Mutating a minibinder against an Oceanithermus GCN5-related N-acetyltransferase

The target is a GCN5-related N-acetyltransferase from Oceanithermus.

Target sequence: MLRIRPATPDDAAVLARFRVQLFREMGRLEGDEAEFAHASENYFAWALSTEREVAWIAEDMGEAVAVLAMTLEPMPPKPGRPRLVEAFMHNVYVLPDRRMRGLAGRLTRTALDYAKAEGIRRVRLFTSDDARWMYERLGFRPHGRYLEFKP

Starting binder: MKELTEKQKKALTKAVKMLGDNIIKMSGGSKEGKEDKKKLIEFAKEGSPEAIEEIEKILKKYYGEEWLDILMDLM

In silico complex, binder last:
């Protein structure tokens, strides 16, 4: 039976394992893989336990088969918004043998529903050029005023 | 919605070939399923907003309202 549930800090290892697989698939797994896995697990354990991260696990017969995470970013308040939070969606990954079941889309919709329910001001992500049009059909829009400086 | 870039068309074409193979299996190798796979590939190569609407119609026939969610797994 397929089920989507919120992650807890006990899921840090699962989120980290899928993050390693995601980076390997993107061809971006550089350096010491074990160090990256360990750092990722430590990040998720800390971030979930401190509510700086929210994530979801898709399970099939009790086995994790897809994940999505979203970093919560407190922002300076604005008039009428004394508590302002934004979110960054990342770590979206579906095991290769479980694709074509709509898990990435379902996880994305779950995270967006959470953002709506929690009053999150906006949800951001980086997407490949290949996938950009699909996120736009979900309601994402390019934000053309962001600038980036790389030290 | 803009027309897809050549890179986007290539990625979409690869994805709809996989979905089309599954459509043929779902239909027991029917003529309709084979024709729909061919159409998906042609529309993906075209990549216009109108072609994406046609892809949506075909994918909804076999996968329902979750068609985009399913396509996202492959992109």
């Amino acid at each position: 039976m397929l089920r989507i549930r919120p992650a807890t800090p006990d899921d840090a290892a699962v989120l980290a394992r899928f993050r390693v697989q995601l980076f390997r698939e993107m061809g971006r797994l550089e350096g010491d893989e074990a160090e990256f896995a360990h750092a990722s697990e430590n990040y998720f354990a800390w971030a979930l336990s401190t509510e700086r991260e929210v994530a979801w696990i898709a399970e099939d017969m009790g086995e994790a088969v897809a994940v999505l995470a979203m970093t919560l970013e407190p922002m300076p308040p604005k008039p009428g918004r004394p508590r302002l939070v934004e979110a960054f969606m990342h770590n979206v990954y579906v095991l290769p043998d479980r694709r074509m079941r709509g898990l990435a889309g379902r996880l994305t919709r779950t995270a967006l529903d959470y953002a709506k329910a929690e009053g999150i001001r906006r949800v951001r992500l980086f997407t490949s050029d290949d996938a950009r049009w699909m996120y736009e059909r979900l309601g994402f829009r390019p934000h053309g005023r962001y600038l980036e400086f790389k030290p | 919605m803009k027309e897809l870039t050549e890179k986007q068309k290539k990625a979409l074409t690869k994805a709809v070939k996989m979905l089309g193979d599954n459509i043929i299996k779902m239909s027991g190798g029917s003529k309709e399923g084979k024709e729909d796979k061919k159409k998906l590939i042609e529309f993906a190569k075209e990549g216009s907003p109108e072609a994406i609407e046609e892809i949506e119609k075909i994918l909804k026939k076999y996968y329902g309202e979750e068609w985009l969610d399913i396509l996202m797994d492959l992109m």

All structures and outcomes described here are computed predictions; none has been measured.

1. The first variant makes the binder mutations L12->A and D73->E. L12, in helix 1, rests against target W133, while D73, in helix 4, hydrogen-bonds to the target backbone from M100 through A104. The pair is predicted to be very harmful, and the starting design remains the baseline. No reliable complex emerges. Glutamate may be too long for the backbone site, and alanine may cover W133 poorly.

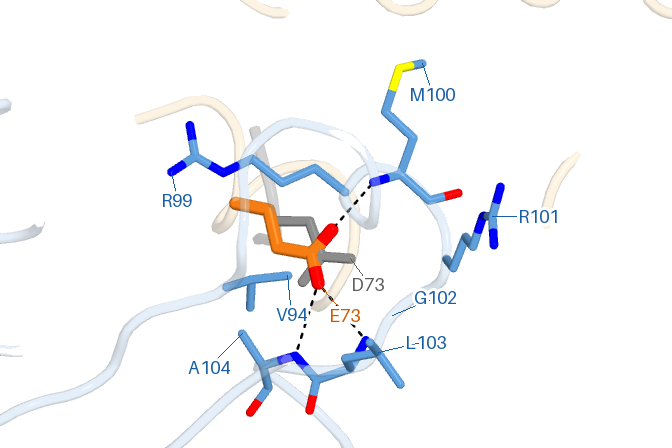
Binder D73->E beside target R99 through A104, with the old side chain gray, the new one orange and target residues blue. Dashes in these pictures mark polar contacts in a single prediction; some don't hold up in repeat predictions, and the text doesn't count them.

2. L68->R and D69->I change neighbors in helix 4. L68 touches target W133, M134 and L138, and D69 forms a salt bridge with target R109. Together they are predicted to be severely harmful, leaving the binder's placement uncertain. A charge among nonpolar side chains could be responsible, as could the loss of an ion pair.

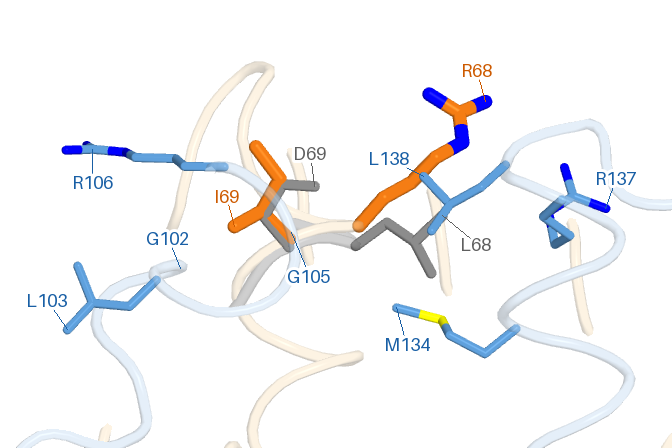
Binder L68->R and D69->I near target G102, G105, M134 and L138.

3. E56->I is paired with D73->E. E56, in helix 3, makes a salt bridge to target R137, and D73 holds the backbone where a target loop enters a helix. The variant is predicted to be very harmful and yields no dependable structure. Two poor results now share D73->E, which casts suspicion on the longer acid without isolating it.

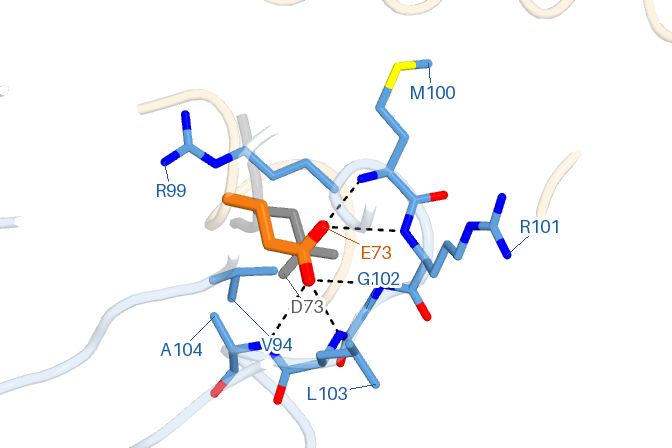
Binder D73->E with target V94 and R99 through A104.

4. Next come K7->R, at a helix 1 lysine that grazes target D130, and D73->S, at the backbone-binding aspartate. This combination is predicted to be strongly harmful, with no clear binding mode. Serine probably lacks the charge and reach to replace a carboxylate that accepts several hydrogen bonds.

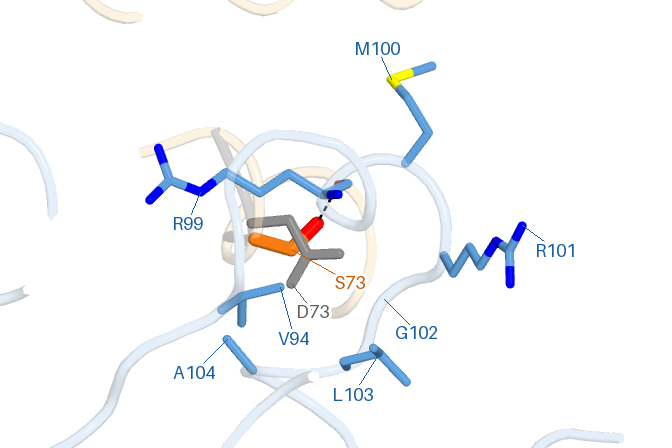
Binder D73->S beside target R99 through A104.

5. K7->S and D69->S replace the lysine near target D130 and the aspartate that meets target G102, G105 and R109. They are predicted to be harmless but offer no gain, so the baseline stands. S7 hydrogen-bonds to D130, while S69 keeps the glycine contacts and loses the salt bridge. That bridge seems dispensable, unless the new hydrogen bond compensates.

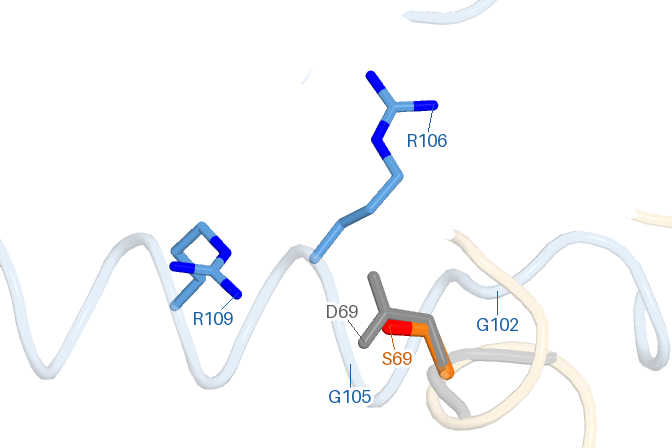
Binder D69->S with target G102, G105, R106 and R109.

6. N22->V alters a helix 1 contact with target M100, and W67->E a helix 4 contact with target R137. The result is predicted to be very harmful, and the binder cannot be placed reliably. Although glutamate could pair with arginine, it may be a poor substitute for a broad ring. The valine could also contribute.

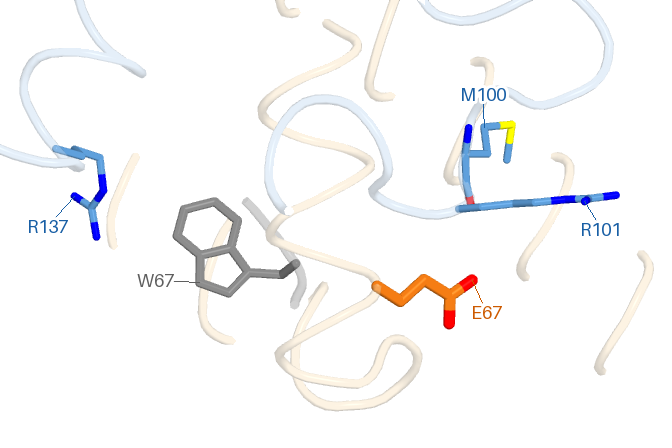
Binder W67->E, overlaid on the earlier design's pose, with target M100, R101 and R137.

7. E66->N changes a binder loop residue that brushes target R101, and D73->P changes the aspartate bonded to target M100 through A104. Predicted to be highly harmful, the pair gives no trustworthy complex. Proline's side chain cannot accept hydrogen bonds, and it may also distort helix 4.

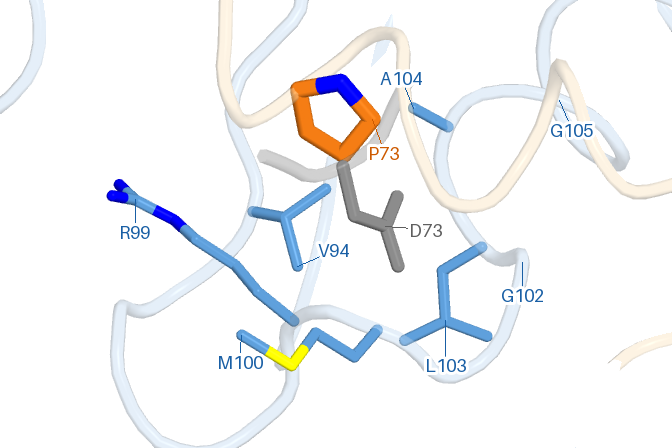
Binder D73->P near target M100, G102, L103 and A104.

8. L12->S and N22->V modify helix 1 where it meets target W133 and M100, respectively. This variant is predicted to be harmful and is set aside. S12 hydrogen-bonds to W133, and V22 still touches M100. One hydrogen bond may not repay the loss of leucine's nonpolar surface, though valine may share the blame.

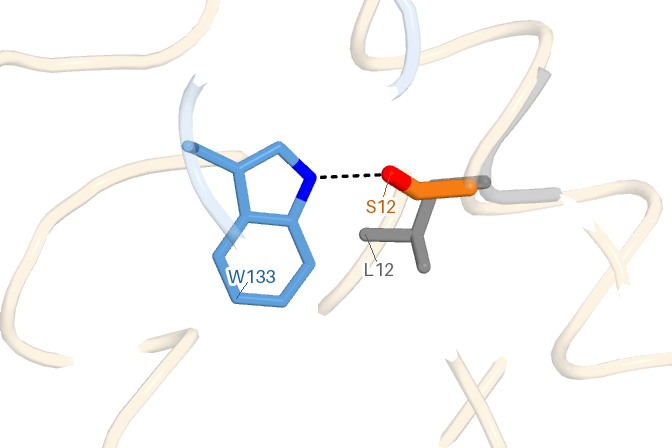
Binder L12->S beside target W133.

9. L4->S changes a residue in the binder's opening loop that lies against target W133, while D69->E lengthens the partner of target R109. The mutations are predicted to be very harmful. E69 keeps the salt bridge, and binder E66 gains one with target R106, but neither S4 nor binder L12 holds on to W133. Uncovering that ring is the likelier cause.

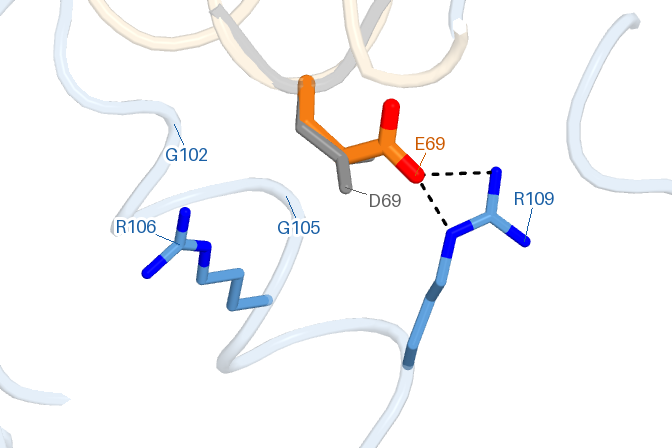
Binder D69->E with target G102, G105, R106 and R109.

10. W67->D replaces the ring against target R137, and M75->W enlarges the binder's last residue, which touches target D130 and M134. The combination is predicted to be severely harmful, and no convincing arrangement appears. As in variant 6, an acid may serve poorly at position 67; tryptophan might also be too bulky at 75.

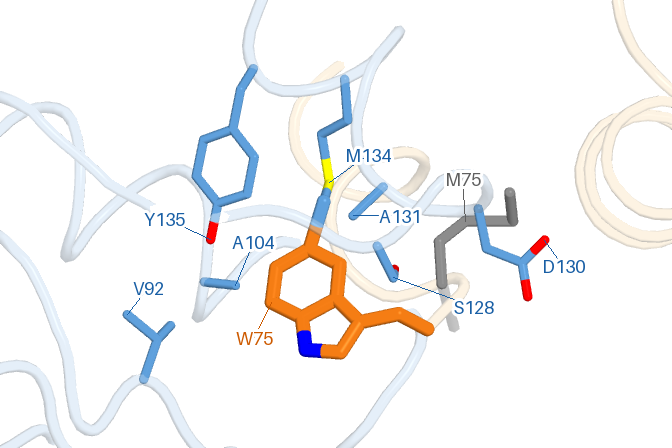
Binder M75->W among target D130, A131, M134 and Y135.

11. L68->F and M75->F put aromatic rings at two nonpolar positions. L68 contacts target W133, M134 and L138, and M75 contacts target D130 and M134. The pair is predicted to be helpful, and both enter the baseline. F68 lies against M134, R137 and L138, F75 adds target A131, and binder K7 and Q8 gain contact with D130. The rings plausibly cover this target helix more fully, although neither can be credited alone.

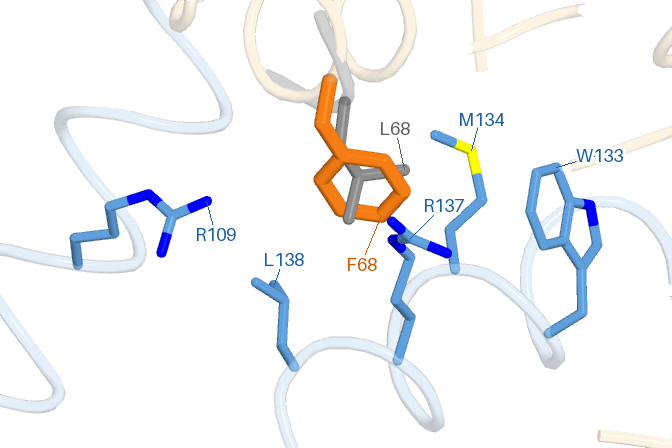
Binder L68->F with target W133, M134, R137 and L138.

12. On the new baseline, I52->N changes a helix 3 contact with target W133, and I70->T a helix 4 contact with target M100 and R101. These are predicted to be very harmful. N52 makes no lasting contact with the target, and T70 retains only M100. The polar replacements probably give up useful packing on both patches.

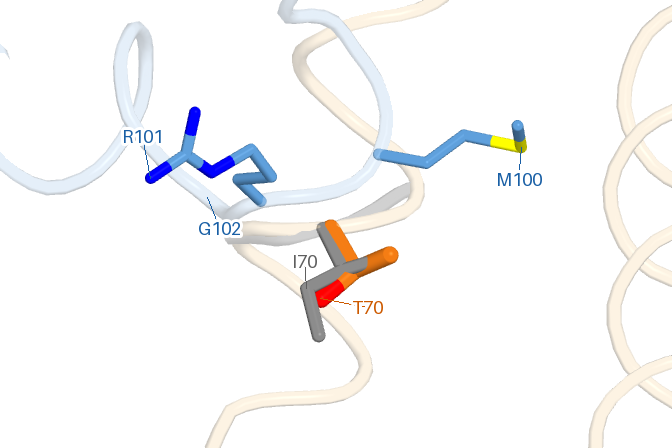
Binder I70->T beside target M100, R101 and G102.

13. M18->Q and M72->L replace two methionines. M18, in helix 1, only skims target M100, whereas M72, in helix 4, sits among target M134, Y135 and L138. The exchange is predicted to be harmless, and the baseline is unchanged. Q18 stays peripheral, and L72 trades L138 for target A104, suggesting that this hollow accepts another nonpolar residue of similar size.

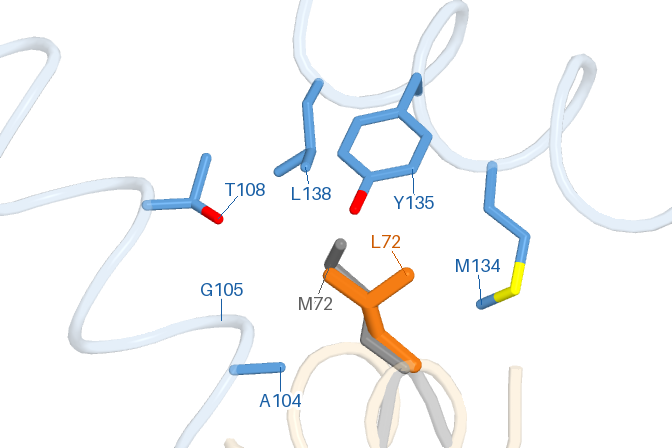
Binder M72->L among target A104, M134, Y135 and L138.

14. Q8->S accompanies N22->K in helix 1. Q8 hydrogen-bonds to the backbone of target D129 and touches D130 and W133, while N22 meets target M100. Predicted to be harmless but no better, the pair is not kept. S8 preserves the hydrogen bond and K22 still reaches M100, which may explain the tolerance.

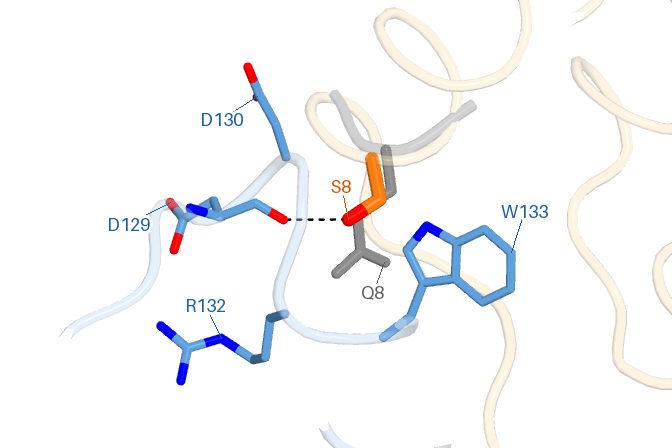
Binder Q8->S with target D129, D130, R132 and W133.

15. L4->I reshapes the loop leucine on target W133, and L19->F enlarges a helix 1 leucine on target M100. The variant is predicted to be strongly harmful. Both new residues keep their partners, but binder K7, N22 and I52 lose contact with D130, M100 and W133, respectively. The altered shapes may shift the binder, so nonpolar character alone seems insufficient.

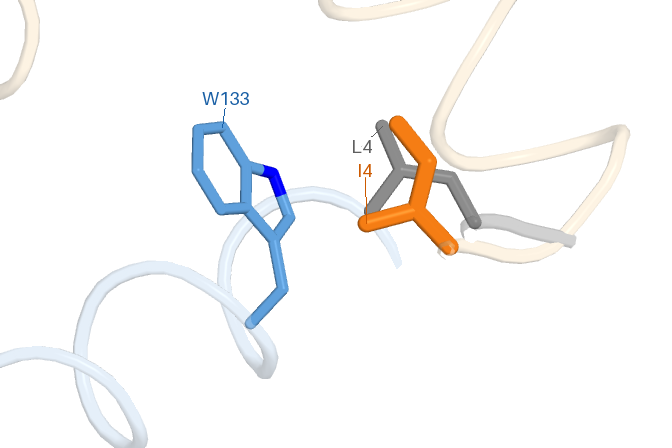
Binder L4->I beside target W133.

16. Q8->N shortens the glutamine touching target D129, D130 and W133, and N22->V revisits the contact with target M100. Together they are predicted to be very harmful. N8 keeps the backbone bond but leaves D130, V22 stays on M100, and binder I52 loses W133. These changes hardly explain so large an effect. Valine's weak preference for helices could matter, though V22 has not been tested alone.

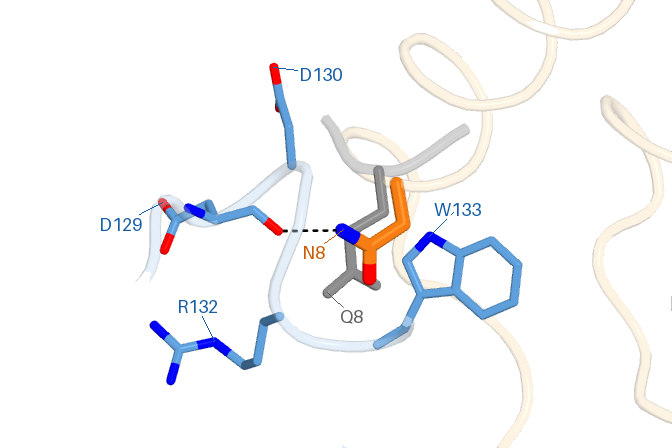
Binder Q8->N with target D129, D130, R132 and W133.

17. K7->R and I23->A both fall in helix 1, where K7 leans on target D130 and I23 has no consistent target partner. This variant is predicted to be helpful and becomes the baseline. R7 forms a salt bridge with D130, A23 stays off the interface, and binder I70 regains target G102. The ion pair is a plausible reason, though alanine could act indirectly. This also suggests that D73->S caused the trouble in variant 4.

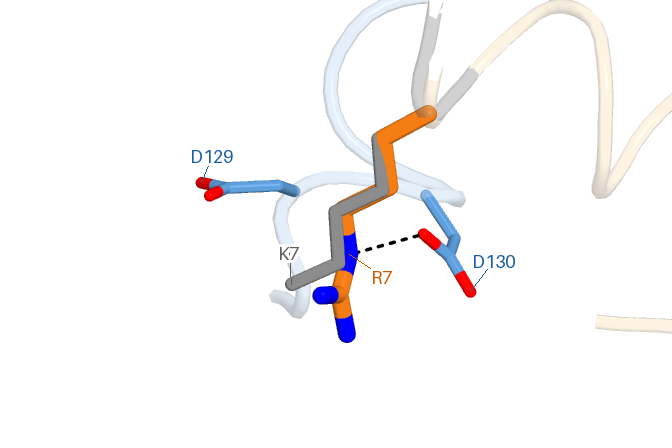
Binder K7->R beside target D129 and D130.

18. L4->D and L19->E place acids where leucines touch target W133 and M100. They are predicted to be severely harmful and are not adopted. No credible complex results, probably because burying charges against these nonpolar side chains is costly.

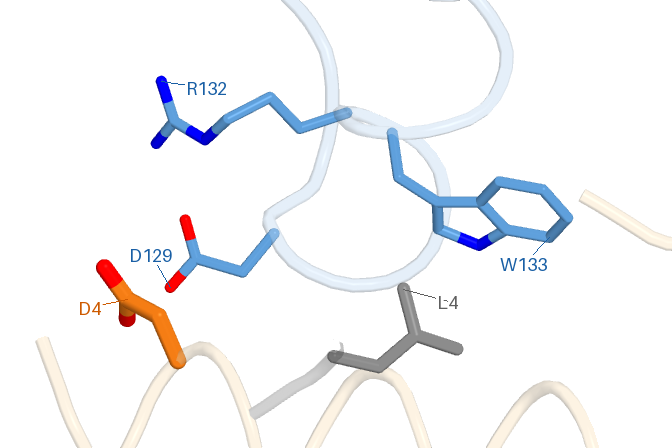
Binder L4->D, overlaid on the earlier design's pose, with target D129, R132 and W133.

The best design is variant 17, carrying K7->R, I23->A, L68->F and M75->F. It is predicted to be far better than the start, and its interface is modelled with confidence.

Final binder: MKELTERQKKALTKAVKMLGDNAIKMSGGSKEGKEDKKKLIEFAKEGSPEAIEEIEKILKKYYGEEWFDILMDLF

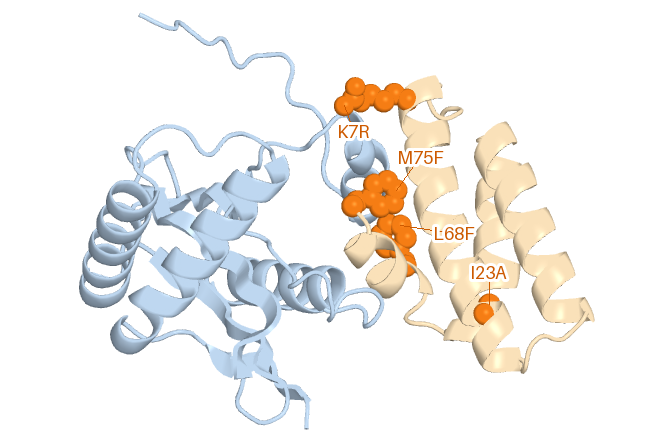
The final complex, with the target pale blue, the binder pale orange and side chains that differ from the start as orange spheres.

The predictions favor a binder with aspartate at position 73, facing the target backbone from M100 through A104. Every variant replacing it fares much worse, although each carries a second mutation. They also favor nonpolar cover for target W133 from binder L4, L12 and I52, and for target M100 from binder L19 and I70. Around target M134, the preferred combination is phenylalanine at binder positions 68 and 75, with methionine or leucine at 72. Binder W67 appears to suit target R137, and arginine at position 7 complements target D130.

Binder positions 8, 18, 22 and 69 tolerate some polar replacements. The predictions argue against small or polar residues around target W133, charges at the nonpolar contacts, and the combinations containing valine at binder position 22. Even conservative changes at binder L4 and L19, made together, are disfavored.